The target is a putative Rickettsia 17 kDa surface antigen from Rhodospirillales, possibly a single domain of the protein. The binding site lies mostly on its β-strands and mixes hydrophobic side chains with basic ones.

Target sequence: MDAADNAGLQGALRQVAAKPVDEVVGWANPDSGKRGAVKILRDGYDSDNRPCREFHSVVILDKLYQHATGFLCRQPDGAWEVADLREFPLFRRPD

Starting binder, a 119-residue nanobody: EVQLLESGGGLVQPGGSLRLSCAASGRSFSLFTLAWFRQAPGKERELVSEIDVFGSTDYADSVKGRFTISRDNSKNTLYLQMNSLKPEDTAVYYCNAEEIFSINGLEYWGQGTLVTVSS

Computed backbone of the complex, before any changes:
């Protein structure tokens, strides 16, 4: 993931934080050829009673898929922070 | 669950054109990478063309410039416009849908539609 990839993903995460469960937000980096999508899986709270939303992220480069899950948790300043990111093994889909 | 049904196959002369359709029932296509595969007699199934959820397309070298993949998410339908058909395009054509958020690569296949290009 280069800096533009990360900016695209962070922008998508900010947008999806305000979306209903299962609504997809996409991003793309034409220079790297990477694309991605994120969606919210469920709502909940962390141990400090902050609102959190679990998300599913996929990053795609050609046939390579990188899945991850994590949480967006509301900070006191109103921003969303990513927590507990779990990456799955790279998956190469058939040609 | 998703069910896929191909249509539009038939017999056509070399140089002719056909348009294949694949209609889906069940879930919306909007979350799926969609593809056309084909299998000629005595050959392995091969990827013909693919279109992702963002509309980005890819084509096998043998069909570039002649075939066009497209999708219409409002009609839950995948298309393949086949122009300048050649006898080597003769095959059963299959619709394939793969959910982009499936960690295990969950995919669905249609039953196929036969295309015969005969001189």
């Amino acid at each position: 993931m280069d800096a533009a990839d990360n900016a695209g993903l962070q922008g998508a995460l900010r947008q999806v934080a305000a979306k209903p469960v299962d609504e997809v937000v996409g991003w793309a980096n034409p220079d790297s050829g990477k694309r991605g999508a994120v969606k919210i899986l469920r709502d909940g709270y962390d141990s400090d009673n902050r609102p959190c939303r679990e998300f599913h992220s996929v990053v795609i480069l050609d046939k390579l898929y990188q899945h991850a899950t994590g949480f967006l948790c509301r900070q006191p300043d109103g921003a969303w922070e990513v927590a507990d990111l779990r990456e799955f093994p790279l998956f190469r889909r058939p040609d | 669950e998703v069910q896929l049904l191909e249509s539009g196959g038939g017999l056509v002369q070399p140089g002719g054109s056909l348009r294949l359709s694949c209609a889906a029932s069940g879930r919306s296509f909007s979350l799926f990478t969609l593809a056309w595969f084909r299998q000629a007699p005595g050959k392995e199934r091969e990827l013909v063309s693919e279109i992702d959820v963002f509309g980005s397309t890819d084509y096998a070298d043998s069909v570039k410039g002649r075939f066009t993949i497209s999708r219409d998410n409002s009609k839950n339908t995948l298309y393949l416009q086949m122009n300048s058909l050649k006898p080597e395009d003769t095959a059963v054509y299959y619709c394939n849908a793969e959910e982009i958020f499936s960690i295990n690569g969950l995919e669905y296949w249609g039953q196929g539609t036969l295309v015969t290009v005969s001189s």

Every structure and binding effect here comes from computation, and none from experiment. Residues are numbered sequentially, not by an antibody scheme. Each design is made from and compared with the reference, the best design so far.

## Design 1

Q: Three CDR3 residues change in N96Q/E98Y/F101M. N96 has no steady contact, E98 forms a salt bridge with target R93, and F101 rests on target V24, A37, V38, K39, H56 and V58. What happens?

A: Predicted affinity increases, making this the reference. Q96 hydrogen-bonds to target R93. Y98 lies against target Y65, F91 and R93 and hydrogen-bonds to H67. M101 keeps the old patch except V24, adding a backbone hydrogen bond to target H56.

The pose shifts too. Some contacts go, while binder T33 hydrogen-bonds to target Y65, and binder E50 and D58 pair with target R93 and K63, respectively. This network may explain the gain, but no single mutation can be credited.

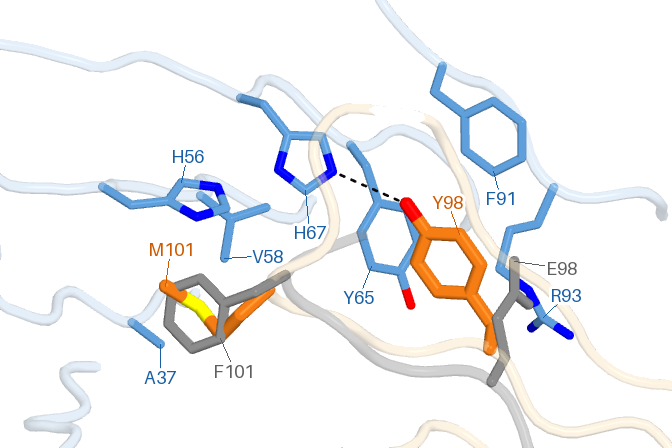
F101M and E98Y near target H56, Y65, H67 and R93, with old side chains gray, new ones orange and target residues blue. These views use one predicted model apiece and draw its polar contacts as dashes; a bond that most other predictions lack is treated as absent in the text.

## Design 2

Q: M101 covers target A37, V38, K39, H56 and V58. How does M101L compare?

A: It ranks better and is carried forward. L101 gives up target V38 and the backbone bond to H56 but reaches V24. Binder F54 also gains target I60, and binder I103 gains T69. In this setting, branched leucine may fit the largely hydrophobic patch more snugly.

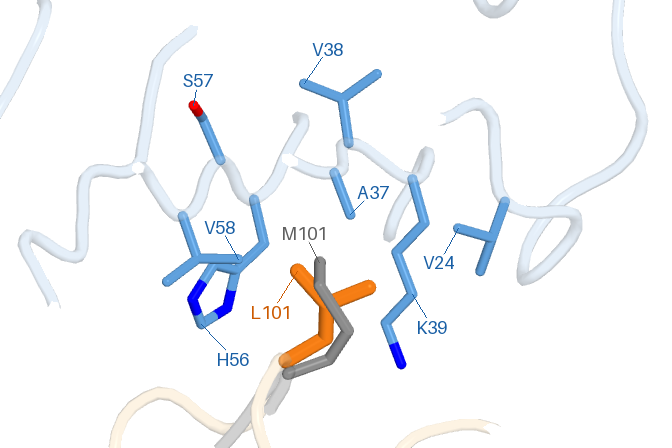
M101L beside target V24, A37, K39, H56 and V58.

## Design 3

Q: In CDR2, F54 touches target R35 and I60, and S56 grazes R35. L101 sits on the target's A37 patch. What does F54Y/S56R/L101T do?

A: The result is a large predicted loss, with no reliable binding pose. Threonine may be too small and polar for the patch, and the new arginine may repel target R35.

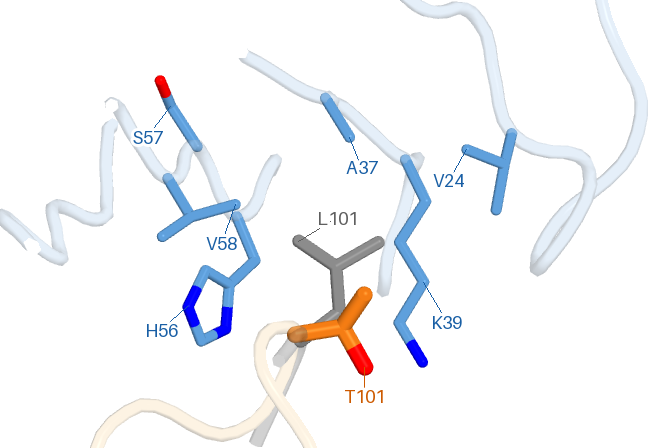
L101T laid onto the reference pose, near target V24, A37, H56 and V58.

## Design 4

Q: In CDR1, L31 touches target V24, and T33 contacts target Y65 and R93. Y98 meets target Y65, H67, F91 and R93. How does L31P/T33A/Y98H fare?

A: It ranks far worse and cannot be placed confidently on the target. Alanine lacks threonine's hydrogen-bonding hydroxyl, histidine is shorter than tyrosine, and proline constrains the loop. Any of these could contribute.

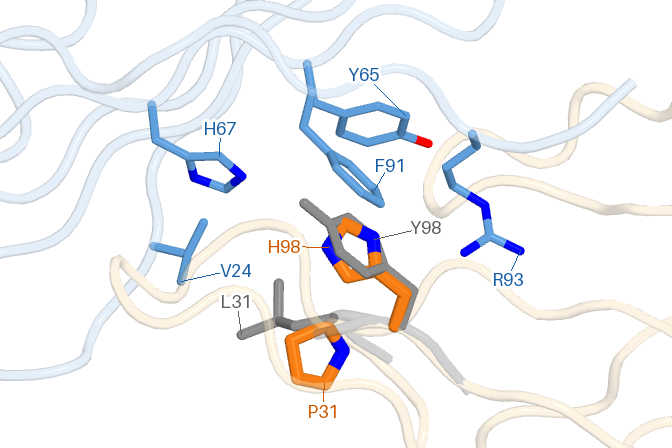
Y98H and L31P laid onto the reference pose, near target V24, Y65, H67 and R93.

## Design 5

Q: I103 in CDR3 leans on target T69 and F88. What is the effect of I103L?

A: Predicted affinity is about the same, and the reference keeps isoleucine. Leucine retains both neighbors and adds target H56, so an extra contact need not bring a gain.

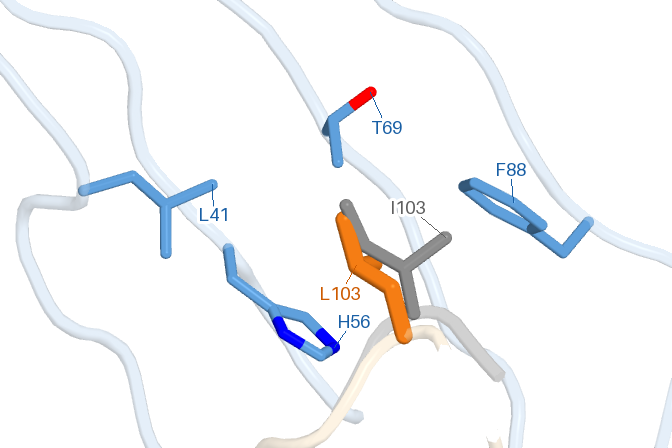
I103L among target L41, H56, T69 and F88.

## Design 6

Q: D58 in CDR2 forms a salt bridge with target K63, and Y98 sets its ring against target Y65, F91 and R93. What follows from D58N/Y98I?

A: This is a far poorer predicted binder, with an uncertain pose. Asparagine removes the charge facing the lysine, while isoleucine offers neither a ring nor a hydroxyl for target H67. Either loss could matter.

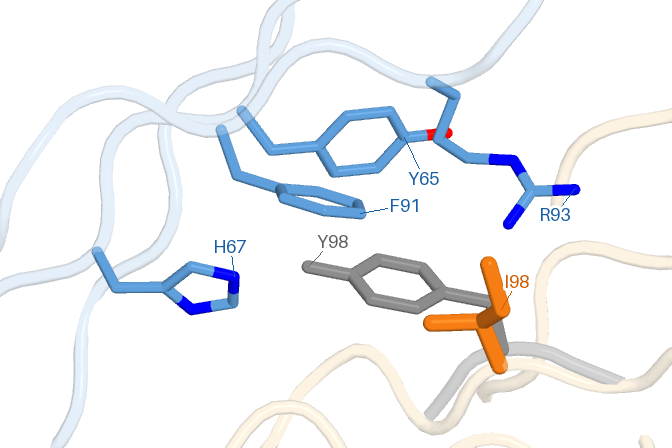
Y98I laid onto the reference pose, near target Y65, H67, F91 and R93.

## Design 7

Q: F54 lies against target R35 and I60, and I103 against target T69 and F88. Where does F54W/I103H rank?

A: It ranks better and becomes the reference. W54 keeps the same neighbors, while H103 keeps only target F88. Tryptophan's broader ring may cover the arginine and isoleucine more fully, though the contacts alone do not explain the gain.

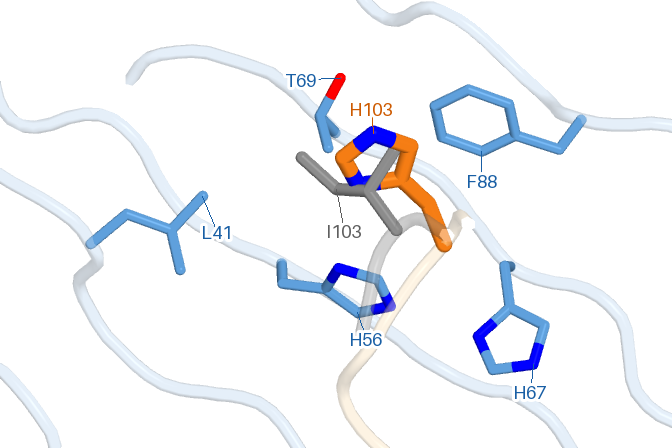
I103H near target H56, H67, T69 and F88.

## Design 8

Q: W54 touches target R35 and I60, L101 occupies the target's A37 patch, and G105 in CDR3 has no steady partner. What comes of W54F/L101M/G105V?

A: Predicted affinity decreases sharply, and no dependable pose emerges. Both F54 and M101 appear in earlier references, which suggests that the new valine or the combination is responsible.

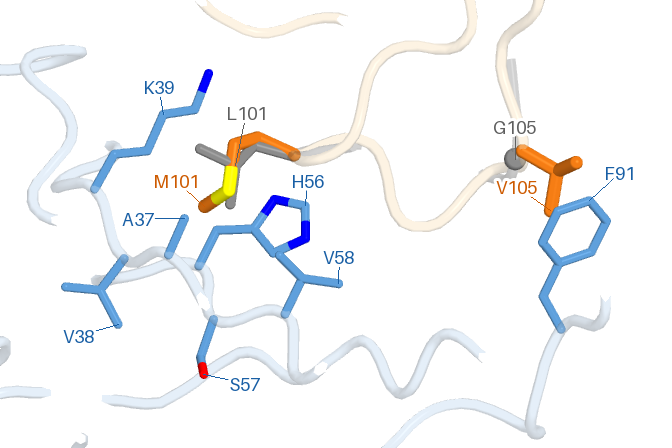
L101M and G105V with target A37, K39, H56 and F91.

## Design 9

Q: E50 in CDR2 forms salt bridges with target K63 and R93, and E107 in CDR3 brushes target F91 and R93. How does E50F/E107Q perform?

A: It ranks far worse, and its placement is unresolved. Two negative charges disappear beside basic target residues. Losing E50's salt bridges is the likelier cause, though it is not tested alone.

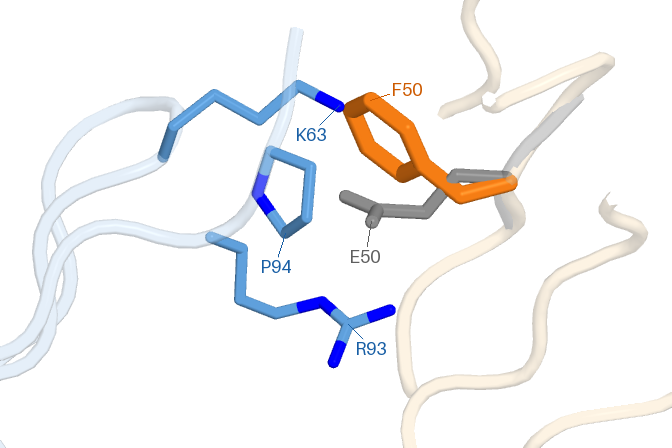
E50F laid onto the reference pose, near target K63, R93 and P94.

## Design 10

Q: E50 pairs with target K63 and R93, W54 covers target R35 and I60, and I100 in CDR3 skims target H56, V58, Y65 and H67. What about E50P/W54K/I100T?

A: A large predicted loss follows, without a trustworthy pose. Proline removes the acid and may distort its strand, and lysine brings positive charge toward target R35. Threonine's share is unknown.

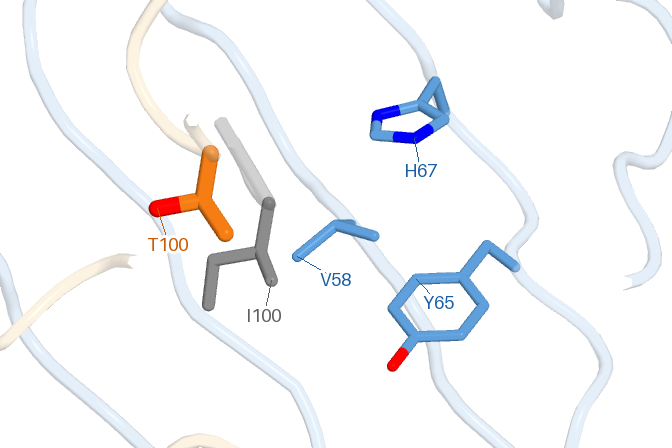
I100T laid onto the reference pose, near target V58, Y65 and H67.

## Design 11

Q: Y98 hydrogen-bonds to target H67, L101 rests on the patch around target V24 and A37, and H103 touches target F88. What does Y98F/L101M/H103S bring?

A: It is predicted to destabilize the complex greatly. F98 keeps the ring contacts but loses the hydrogen bond, M101 misses target V24, and S103 trades target F88 for H67. Binder T33 also loses its bond to target Y65, and the framework loses contact with target P94 and D95. The tyrosine hydroxyl may help hold this arrangement, but its role is not isolated.

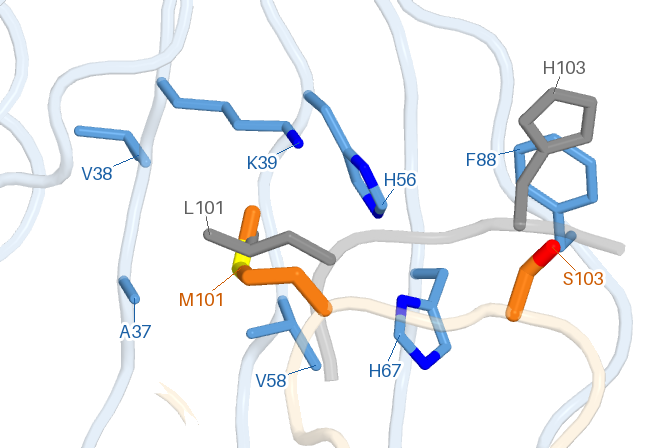
L101M and H103S near target A37, H56, H67 and F88.

## Design 12

Q: G105 makes no steady contact with the target. What does G105V do by itself?

A: The design ranks far worse. Valine finds no steady partner either, so contacts do not explain the drop. With this reference's CDR3, it may restrict a loop shape that glycine allows.

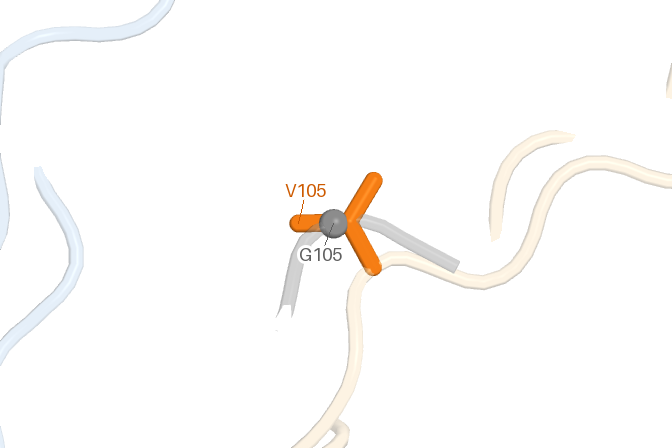
G105V, with no target residue near enough to draw.

## Design 13

Q: E50 bridges target K63 and R93, while S102 in CDR3 lightly touches target H56 and H67. How does E50D/S102L turn out?

A: Predicted affinity decreases greatly. D50 keeps both salt bridges but loses glutamate's close packing, and L102 remains marginal. Binder D58 also comes near the like-charged target D62. Reach may matter as well as charge at position 50, although the leucine could share the blame.

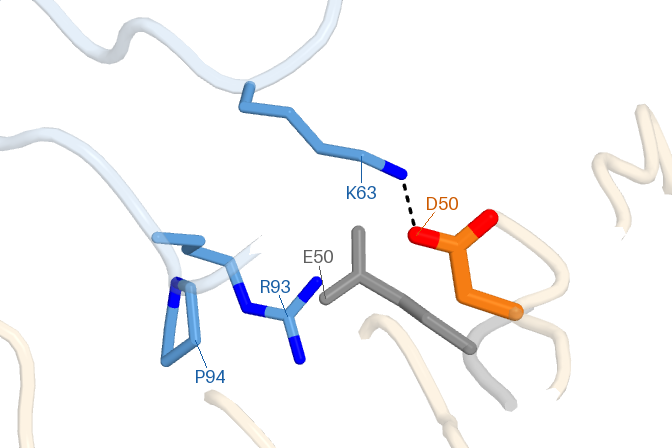
E50D beside target K63, R93 and P94.

## Design 14

Q: L31 touches target V24, Y98 nestles among target Y65, H67, F91 and R93, and I100 makes only glancing contacts. What results from L31M/Y98L/I100N?

A: It is a much poorer predicted binder, with no convincing pose. Leucine lacks tyrosine's ring and hydroxyl, a plausible cause, though here too other positions change alongside it.

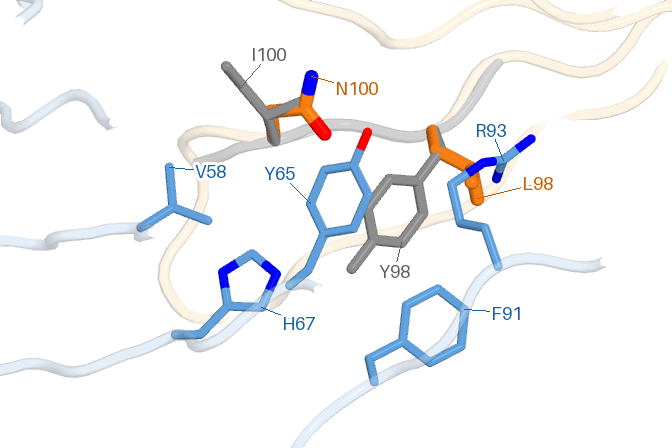
Y98L and I100N laid onto the reference pose, near target V58, Y65, H67 and F91.

## Design 15

Q: E50 is paired with target K63 and R93, and I100 lies loosely by target V58 and Y65. How does E50L/I100V rank?

A: It ranks far worse, and the pose is uncertain. Valine only trims a lightly engaged side chain, so suspicion falls on leucine, which cannot form salt bridges.

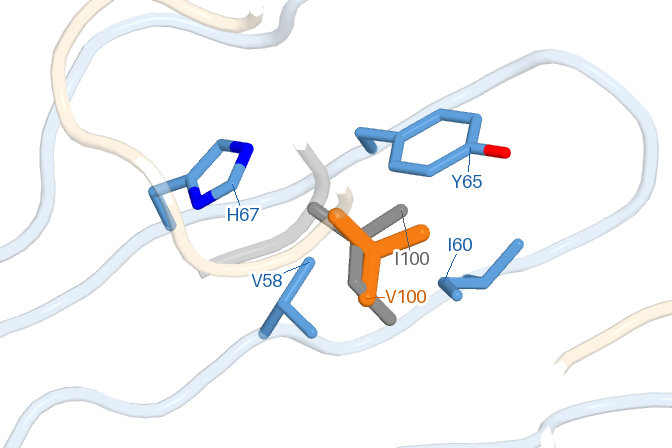
I100V laid onto the reference pose, near target V58, I60, Y65 and H67.

## Design 16

Q: L101 sits on the target's A37 patch, H103 touches target F88, and G105 has no steady contact. What is the outcome of L101M/H103L/G105V?

A: This brings a predicted gain and becomes the reference. M101 trades target V58 for V38 and makes a backbone hydrogen bond to K39. L103 spans target H56, T69 and F88, and V105 meets target F91. Binder D52 also gains a salt bridge with target R35.

G105V alone causes a large predicted loss, and the other designs carrying L101M also rank far worse. Perhaps methionine and leucine together reposition CDR3 so that valine finds a hydrophobic partner.

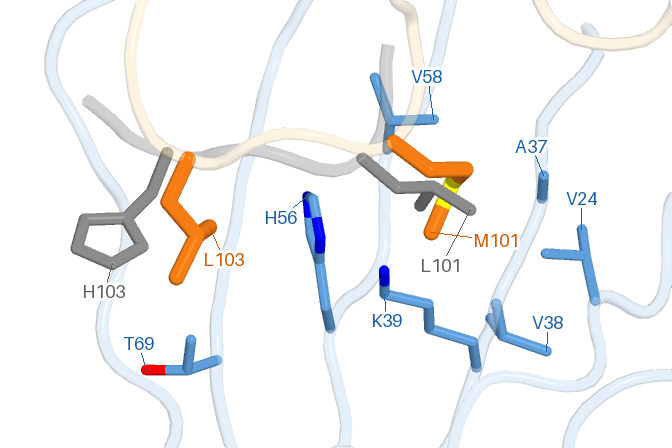
L101M and H103L among target V24, A37, V38, K39, H56 and T69.

## Design 17

Q: E50 pairs with target K63 and R93, S56 grazes target R35, and L103 covers target H56, T69 and F88. What does E50D/S56G/L103G yield?

A: Predicted affinity decreases steeply, and no pose is well supported. The shorter acid, the missing leucine side chain and the flexibility of two new glycines could each contribute.

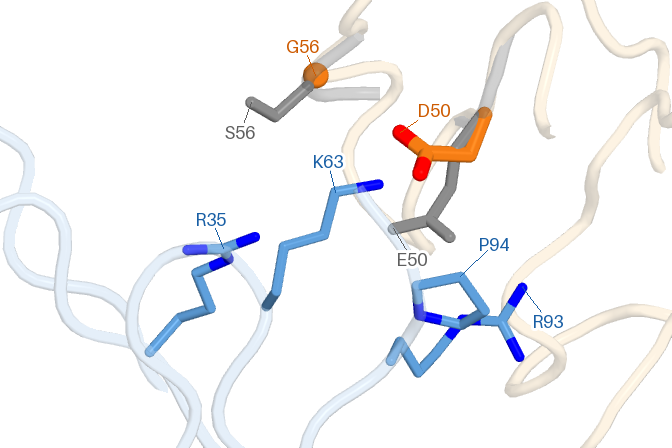
E50D and S56G laid onto the reference pose, near target R35, K63 and R93.

## What the target favors

Design 16 is the best overall. It carries F54W/N96Q/E98Y/F101M/I103L/G105V, ranks far better than the start, and has a confidently predicted interface.

Final sequence: EVQLLESGGGLVQPGGSLRLSCAASGRSFSLFTLAWFRQAPGKERELVSEIDVWGSTDYADSVKGRFTISRDNSKNTLYLQMNSLKPEDTAVYYCQAYEIMSLNVLEYWGQGTLVTVSS

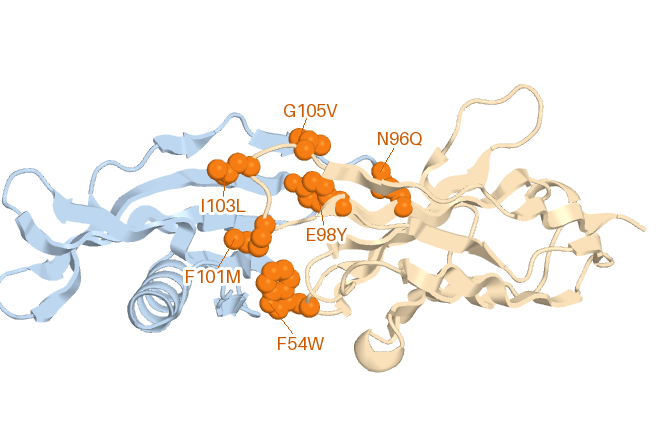
The final complex, with the target pale blue, the binder pale orange and side chains that differ from the start as orange spheres.

The predictions favor acids facing the target's basic residues: binder E50 with K63 and R93, D58 with K63, D52 with R35, and E107 with R93. They also favor tyrosine at binder position 98, with its ring against target Y65, F91 and R93 and a hydrogen bond to H67. Binder T33 and Q96 add hydrogen bonds, and a large aromatic at 54 covers target R35 and I60.

In CDR3, the predictions favor leucine or methionine at 101 for the patch around target A37 and H56. Position 103, beside target F88, accepts isoleucine, leucine or histidine. Valine at 105 is favored only in the company of M101 and L103.

The changes to avoid are replacing binder E50 or Y98, putting positive charge near target R35, and shrinking 101 or 103 to a small residue. Each comes with large predicted losses, though always alongside other mutations.